# Designing a nanobody against bacterioferritin-associated ferredoxin

The target is bacterioferritin-associated ferredoxin from Chitinivorax.

Target sequence: MSVLIIDRCVCRQRTFAELLQVALEWDGDVDCVMLLTGAGLQCGRCRPWLRQALQQRVPEIVVDLAGQRDATVLVAHFSNPSSTP

Starting nanobody, numbered sequentially rather than by an antibody scheme: QVQLQESGGGLVQAGGSLRLSCAASGRTSGIVMMGWFRQAPGKEREFVAAIKVSSGSTKYVDSVKGRFTISRDNSKNTVYLEMNSLKPEDTAVYYCGALWLGKYGGIDSDGKIYWGQGTQVTVSS

Computed backbone of the complex, before any changes:
């Protein structure tokens, strides 16, 4: 059983923890956070989990890879950010 | 592709007023938030105000609250910034920005911020 912890927007090098602090200042508005910081925009790969993390107010999302169609892509992107997409 | 065109900048005395406009054209249906940013010489661009397309909800930086008002005309894809009680520290190039999100559907969903070319606001003391 493999688990991936997603805790940042790798393409923008922004952790969900720091983005949560921005969100607190702006009423938890995810779109405002993206407009202010650029997070979730360059490659967009973190955006679904960023929305979930900000909505749930948690600094990370635990993803069960057994249920994911894209597990190899997710692992390559989030575990090894210097690898090609 | 979205194009943003700012207008309404100029020279005004302290205490005066200006109204900035930003017209959006192109694939505007993907715009979810529009806003105003400003950049003074030698400084980084800073957030001023934004409006959410779906709800009309507005946000402002503290230094302009009570003096500036952002609004949107949905029929024209145009946002406005009414600037009152202007101060010399409001002097900057004002940029319109639009948060564009493609259809949400997967890991590689498109998203981008479009910027206008800017309009100069100069407030003399």
């Amino acid at each position: 059983m493999s688990v991936l912890i997603i805790d940042r927007c790798v393409c923008r090098q922004r952790t969900f923890a720091e983005l949560l602090q921005v969100a607190l200042e702006w009423d938890g508005d995810v779109d405002c956070v993206m407009l202010l910081t650029g997070a979730g925009l360059q490659c967009g790969r973190c955006r679904p989990w960023l929305r979930q993390a900000l909505q749930q107010r948690v600094p990370e999302i635990v993803v069960d890879l057994a249920g994911q169609r894209d597990a190899t892509v997710l692992v390559a992107h989030f575990s090894n950010p210097s690898s090609t997409p | 592709q979205v194009q943003l065109q700012e207008s309404g900048g100029g020279l005004v005395q302290a205490g005066g007023s200006l109204r900035l406009s930003c017209a959006a054209s192109g694939r505007t249906s993907g715009i979810v938030m529009m806003g105003w940013f400003r950049q003074a010489p030698g400084k980084e661009r800073e957030f001023v105000a934004a409006i959410k397309v779906s709800s009309g909800s507005t946000k402002y930086v503290d230094s302009v609250k009570g003096r500036f008002t952002i609004s949107r005309d949905n029929s024209k894809n145009t946002v406005y910034l009414e600037m009152n009680s202007l101060k010399p520290e409001d002097t900057a190039v004002y940029y319109c920005g639009a948060l564009w999100l493609g259809k949400y559907g997967g890991i590689d969903s498109d998203g981008k911020i479009y910027w206008g070319q800017g309009t100069q606001v100069t407030v003399s003391s």

All structures and outcomes here are computed predictions that no measurement has verified.

## Trial 1

Q: After p.Leu101Ser, p.Tyr104Met, p.Gly106Val and p.Ile107Val in its CDR3 loop, does the binder attach better?

A: No, it is predicted to attach less well. Binder Leu101 rests against target Met34, a contact that small, polar serine loses, while the other swapped positions at most graze the target. Binder Lys59 also loses its salt bridge to target Asp29. Either loss could matter. The starting design remains the template, the best design so far, on which the next trial builds.

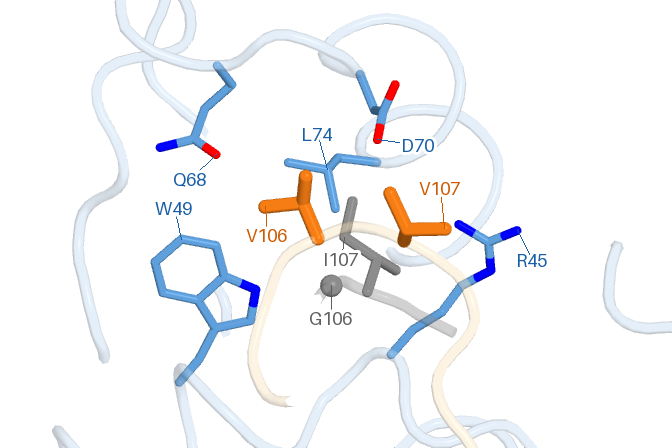
The swaps p.Ile107Val and p.Gly106Val with target Arg45 and Asp70; old side chains are gray, new ones orange and target residues blue. Here and below, any dashes link polar atoms that lie close in one sampled model; the text goes by what most predictions agree on, which may be fewer bonds.

## Trial 2

Q: Do p.Lys52Arg in CDR2, with p.Asp108Glu and p.Lys112Tyr in CDR3, leave affinity unchanged?

A: No, predicted affinity actually increases. Binder Asp108 only skims the target, whereas the longer Glu108 forms salt bridges with target Arg47 and Arg51. That reach plausibly explains the gain, though it is not tested alone. Binder Arg52 keeps lysine's bridges to target Asp29 and Asp31, and position 112 still just brushes target Leu41. All three swaps enter the template.

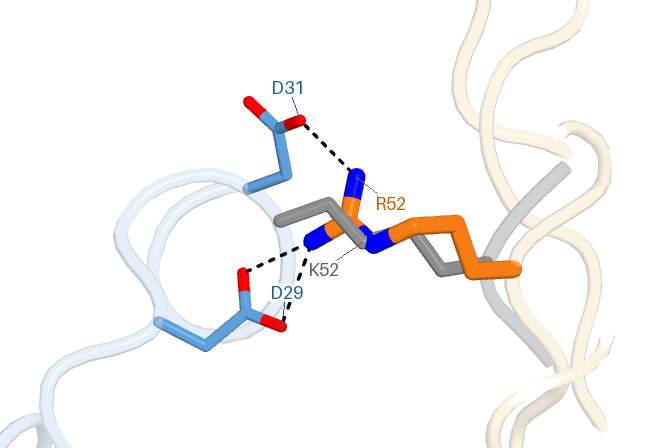
The swap p.Lys52Arg with target Asp29 and Asp31.

## Trial 3

Q: Could p.Arg52Tyr, with p.Leu99Ile, p.Leu101Ser and p.Glu108Tyr in CDR3, give a tighter hold?

A: No, the predicted hold is far looser. The binder cannot be placed reliably, so its new contacts are unknown. The tyrosines remove charges that pair with the target's aspartates and arginines, a likely cost, but two contacting leucines change as well.

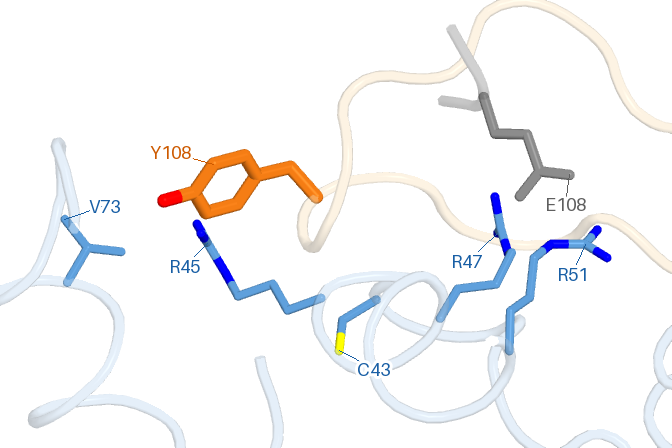
The swap p.Glu108Tyr, overlaid on the template's pose, with target Arg45, Arg47 and Arg51.

## Trial 4

Q: Is the p.Leu99Phe variant worth synthesizing if my goal is tighter binding?

A: No, it is expected to bind far worse. Binder Leu99 nestles against target Asp31, Leu35 and Leu41, and with phenylalanine no dependable pose emerges. Both side chains are hydrophobic, so the ring's bulk or shape is probably the obstacle.

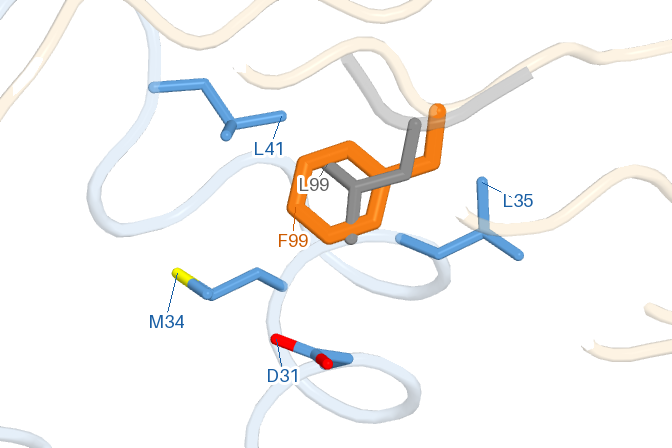
The swap p.Leu99Phe with target Asp31, Met34, Leu35 and Leu41.

## Trial 5

Q: Could you say whether the binder attaches better after p.Met34Thr in CDR1?

A: Yes, it is predicted to attach better. The binder's Met34 makes no lasting target contact, and threonine only grazes target Leu35. Elsewhere, binder framework residue Phe37 gains contact with target Leu36, and binder Arg52 settles against target Asp31, so the benefit may be indirect. Thr34 joins the template.

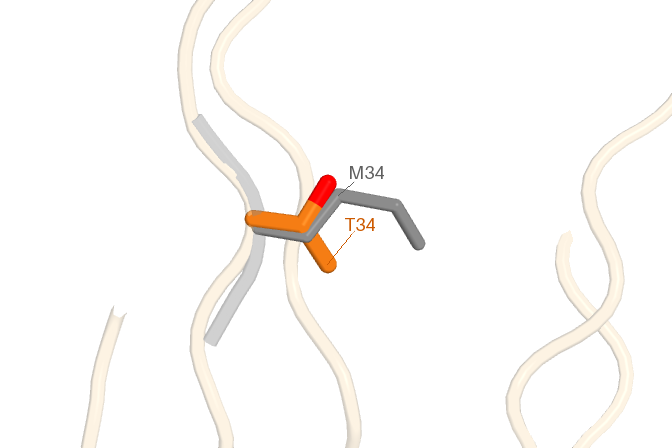
The swap p.Met34Thr, with no target residue close enough to draw.

## Trial 6

Q: Do p.Arg52Gln, p.Leu99Phe and the CDR3 swap p.Gly111Asn leave affinity intact?

A: No, predicted affinity drops sharply, and the pose is uncertain. Glutamine cannot form arginine's salt bridges, and Phe99 already fares badly alone. Binder Gly111 makes a backbone-to-backbone hydrogen bond with target Gln42, but the effect of replacing it cannot be separated from the rest.

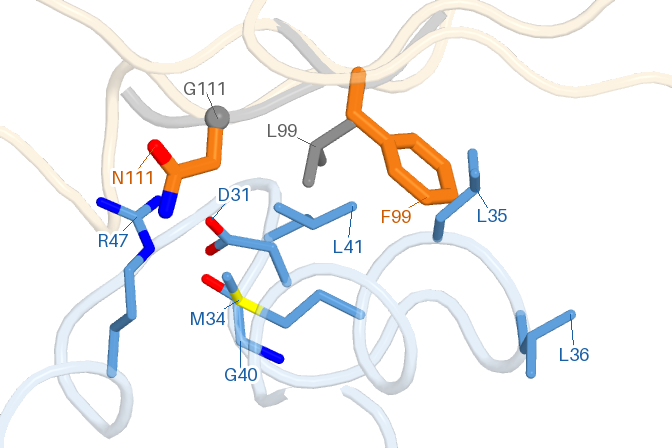
The swaps p.Leu99Phe and p.Gly111Asn, overlaid on the template's pose, with target Met34, Leu35 and Leu41.

## Trial 7

Q: Could p.Arg52Ser, p.Leu99Val, p.Leu101Phe and p.Tyr112Phe tighten the hold?

A: No, the modelled hold is looser. Binder Ser52 loses the salt bridges, and the shorter Val99 keeps only target Leu35. Binder Phe101 extends its contacts from target Met34 to Leu41 and Arg47, while position 112 changes little. The losses seem to outweigh that wider contact.

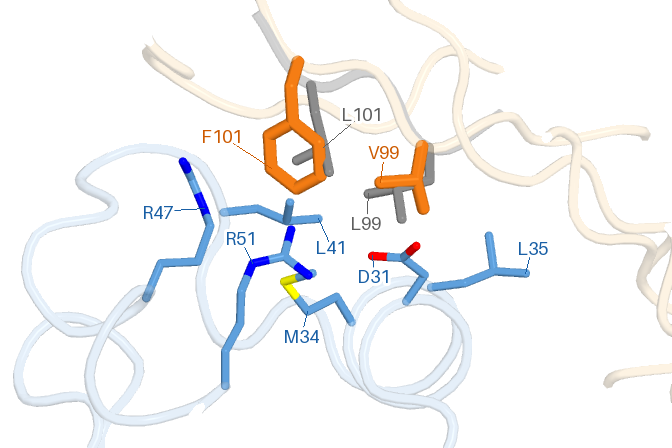
The swaps p.Leu101Phe and p.Leu99Val with target Met34, Leu35, Leu41 and Arg47.

## Trial 8

Q: Is p.Arg52Met alone worth making for tighter binding?

A: No, it is predicted to bind much worse. Methionine is long but uncharged, and merely brushes target Asp29 and Asp31 where arginine forms salt bridges. A new contact between binder Leu101 and target Arg47 does not compensate. This single swap suggests that the acidic patch needs a positive partner.

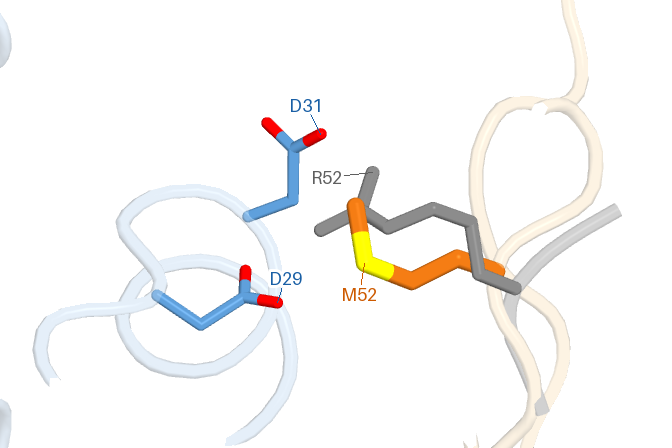
The swap p.Arg52Met with target Asp29 and Asp31.

## Trial 9

Q: After p.Gly102Leu in CDR3, does the binder attach better than before?

A: No, it is predicted to attach about as before. Neither glycine nor leucine engages the target steadily, which may explain the tolerance. Binder Phe37 loses contact with target Leu36 at little apparent cost. The template keeps Gly102.

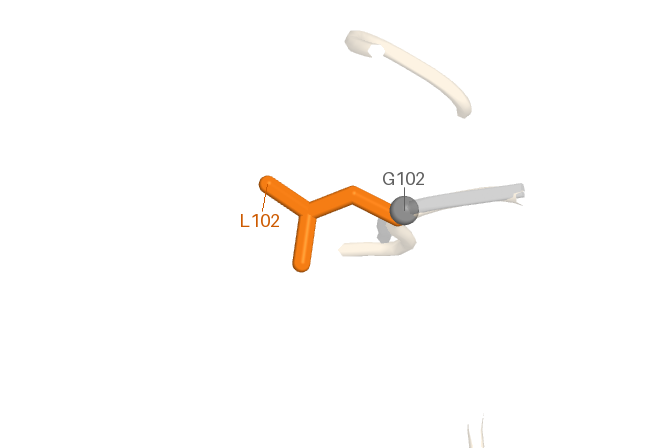
The swap p.Gly102Leu, with no target residue near enough to show.

## Trial 10

Q: Does affinity stay intact with p.Met33Lys in CDR1 plus p.Ser109Tyr and p.Ile113Trp in CDR3?

A: No, computed affinity falls steeply, with no trustworthy pose. In the template, Met33 lies against target Asp31, Cys32 and Leu35, and binder Ile113 against target Leu35 and Leu41. Binder Ser109 has a backbone hydrogen bond to target Arg47. Added charge and bulk may disrupt the largely hydrophobic fit, though no single swap can be blamed.

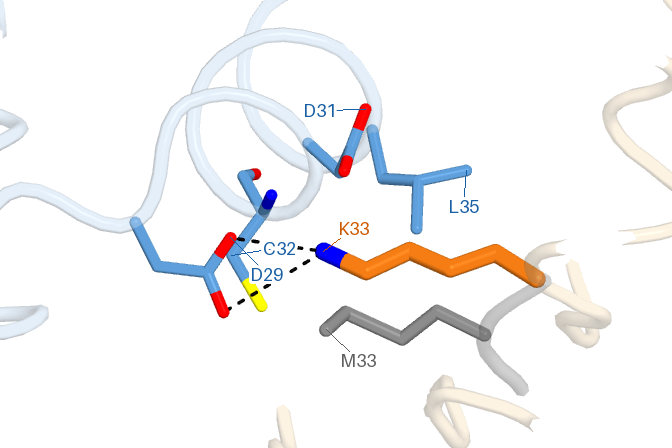
The swap p.Met33Lys with target Asp29, Asp31, Cys32 and Leu35.

## Trial 11

Q: Could p.Gly35Asn in CDR1, with p.Leu99Pro and p.Leu101Glu, give a firmer hold?

A: No, a much looser hold is predicted, and the new contacts cannot be read reliably. The binder's two leucines cover the oily patch around target Met34, and its Gly35 grazes target Leu35. Proline restricts the backbone, glutamate brings charge and asparagine needs more room than glycine; any of these could hurt.

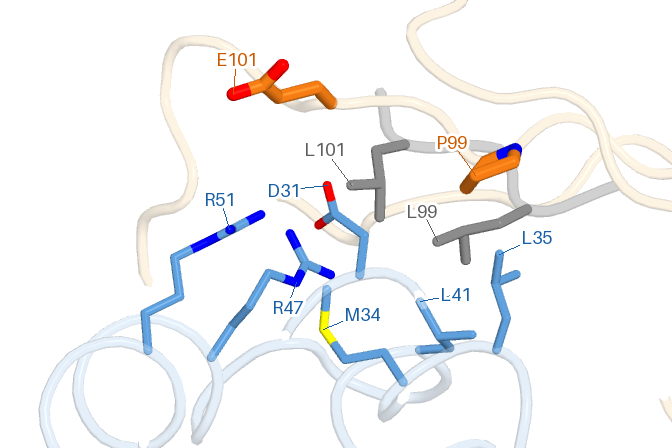
The swaps p.Leu99Pro and p.Leu101Glu with target Met34, Leu35, Leu41 and Arg47.

## Trial 12

Q: Is p.Glu108Leu worth synthesizing for tighter binding?

A: No, it is expected to bind worse. Leucine gives up the salt bridges to target Arg47 and Arg51 and only skims the former. Binder Arg52 also sits less closely against target Asp31. The result supports a role for glutamate's negative charge.

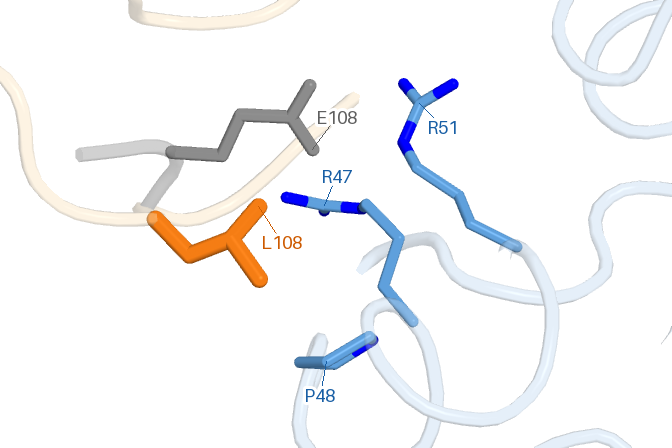
The swap p.Glu108Leu with target Arg47, Pro48 and Arg51.

## Trial 13

Q: Does the binder attach better after p.Gly35Leu?

A: No, it is predicted to attach far less well. The new leucine presses against target Leu35, but binder Phe37 loses that same partner and binder Leu99 loses target Met34. Binder Lys59 moves its salt bridge from target Asp29 to Asp27. Glycine probably leaves room that the surrounding contacts need.

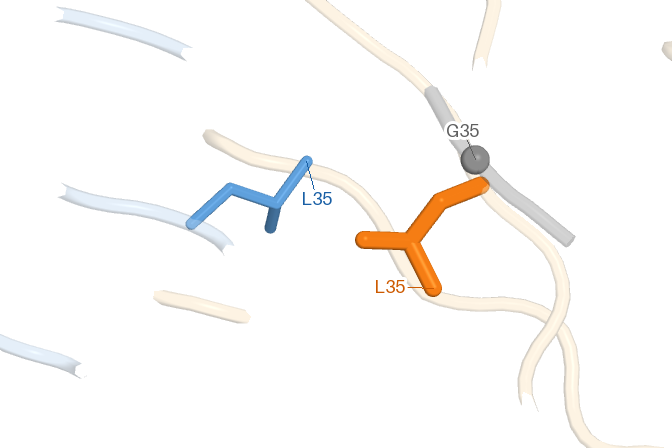
The binder swap p.Gly35Leu with the target's own Leu35.

## Trial 14

Q: Do p.Ala50Phe in CDR2, p.Ser109Ala, p.Tyr112Phe and p.Ile113Pro preserve affinity?

A: No, predicted affinity drops greatly. Binder Phe50 gains target Asp29 and Cys32, but binder Lys59 loses target Trp26 and Cys32, perhaps displaced by the ring. Binder positions 99 and 113 both lose target Leu35, while 109 and 112 keep their contacts. New contacts from binder Phe47 and Trp115 apparently cannot make up the difference.

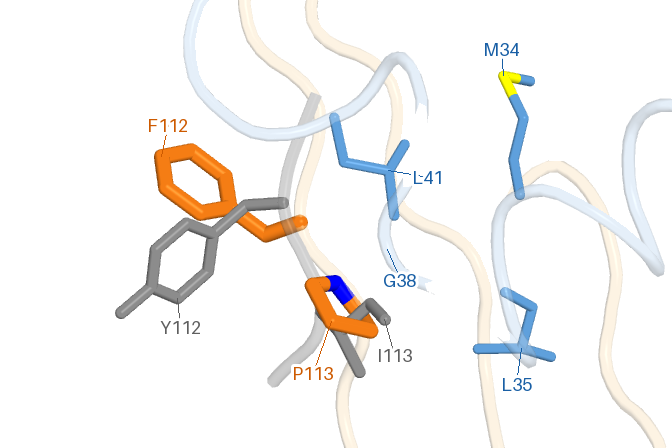
The swaps p.Ile113Pro and p.Tyr112Phe with target Met34, Leu35, Gly38 and Leu41.

## Trial 15

Q: Could p.Leu101Phe, p.Gly102Leu, p.Lys103Tyr and p.Ser109Ile, all in CDR3, give a tighter hold?

A: Yes, a tighter hold is predicted. Binder Phe101 spans target Met34, Leu41 and Arg47, where leucine reaches only Met34. Binder position 109 loses its backbone hydrogen bond to target Arg47, but binder Glu108 gains one, and binder Tyr112 meets target Gln42. Positions 102 and 103 still make no steady contact, while binder Phe37 and Leu99 lose target Leu36 and Met34, respectively. The broader ring may help, but the credit belongs to the set, and all four swaps enter the template.

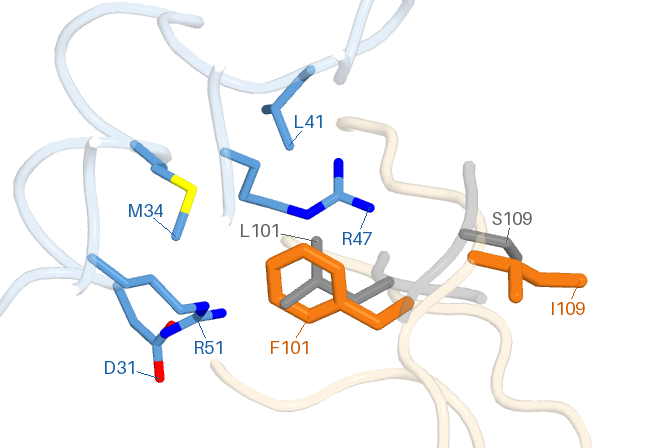
The swaps p.Leu101Phe and p.Ser109Ile with target Met34, Leu41 and Arg47.

## Trial 16

Q: Is a variant with p.Arg52Lys, p.Glu108Asp and p.Ile109Ser worth making for tighter binding?

A: No, restoring these starting residues is predicted to weaken binding. Binder Lys52 keeps its salt bridges and Ser109 regains its hydrogen bond, but Asp108 loses the bridges to target Arg47 and Arg51. Despite contacts gained elsewhere, aspartate's shorter reach is the likeliest cause.

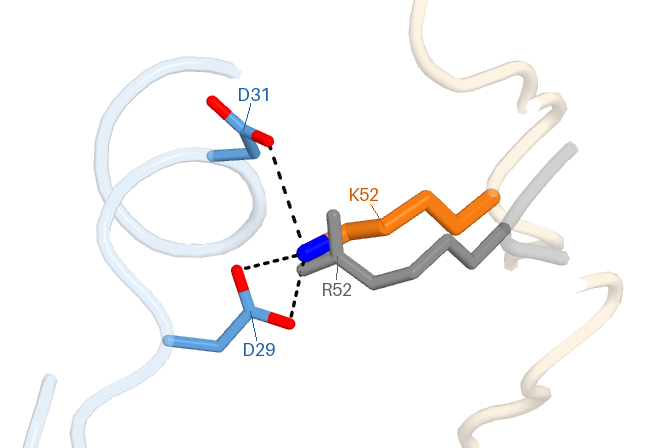
The swap p.Arg52Lys with target Asp29 and Asp31.

## The final design

The best design comes from trial 15 and is predicted to bind far better than the start, with a confidently modelled interface. It carries p.Met34Thr, p.Lys52Arg, p.Leu101Phe, p.Gly102Leu, p.Lys103Tyr, p.Asp108Glu, p.Ser109Ile and p.Lys112Tyr.

Final sequence: QVQLQESGGGLVQAGGSLRLSCAASGRTSGIVMTGWFRQAPGKEREFVAAIRVSSGSTKYVDSVKGRFTISRDNSKNTVYLEMNSLKPEDTAVYYCGALWFLYYGGIEIDGYIYWGQGTQVTVSS

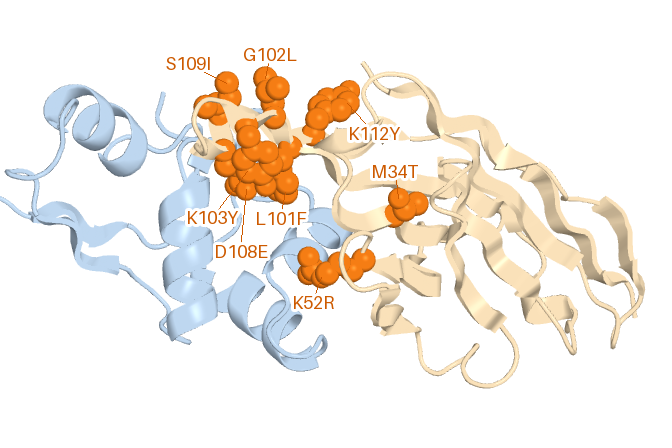
The final complex, with the target pale blue, the binder pale orange and side chains that differ from the start as orange spheres.

## What this target wants

The predictions favor hydrophobic cover for target Met34, Leu35 and Leu41, supplied by binder Met33, Phe37, Leu99, Phe101 and Ile113. Binder Phe47 and Lys59 lie against target Trp26, and Thr34 in the binder seems to help indirectly.

They also favor matching charges: arginine or lysine at binder position 52 for target Asp29 and Asp31, and glutamate at 108, long enough to reach target Arg47 and Arg51.

Single swaps argue against neutral residues at binder positions 52 and 108, phenylalanine at 99 and bulk in place of Gly35. Combined swaps suggest, less certainly, avoiding polar residues at 101, charge at 33 and changes to Ile113.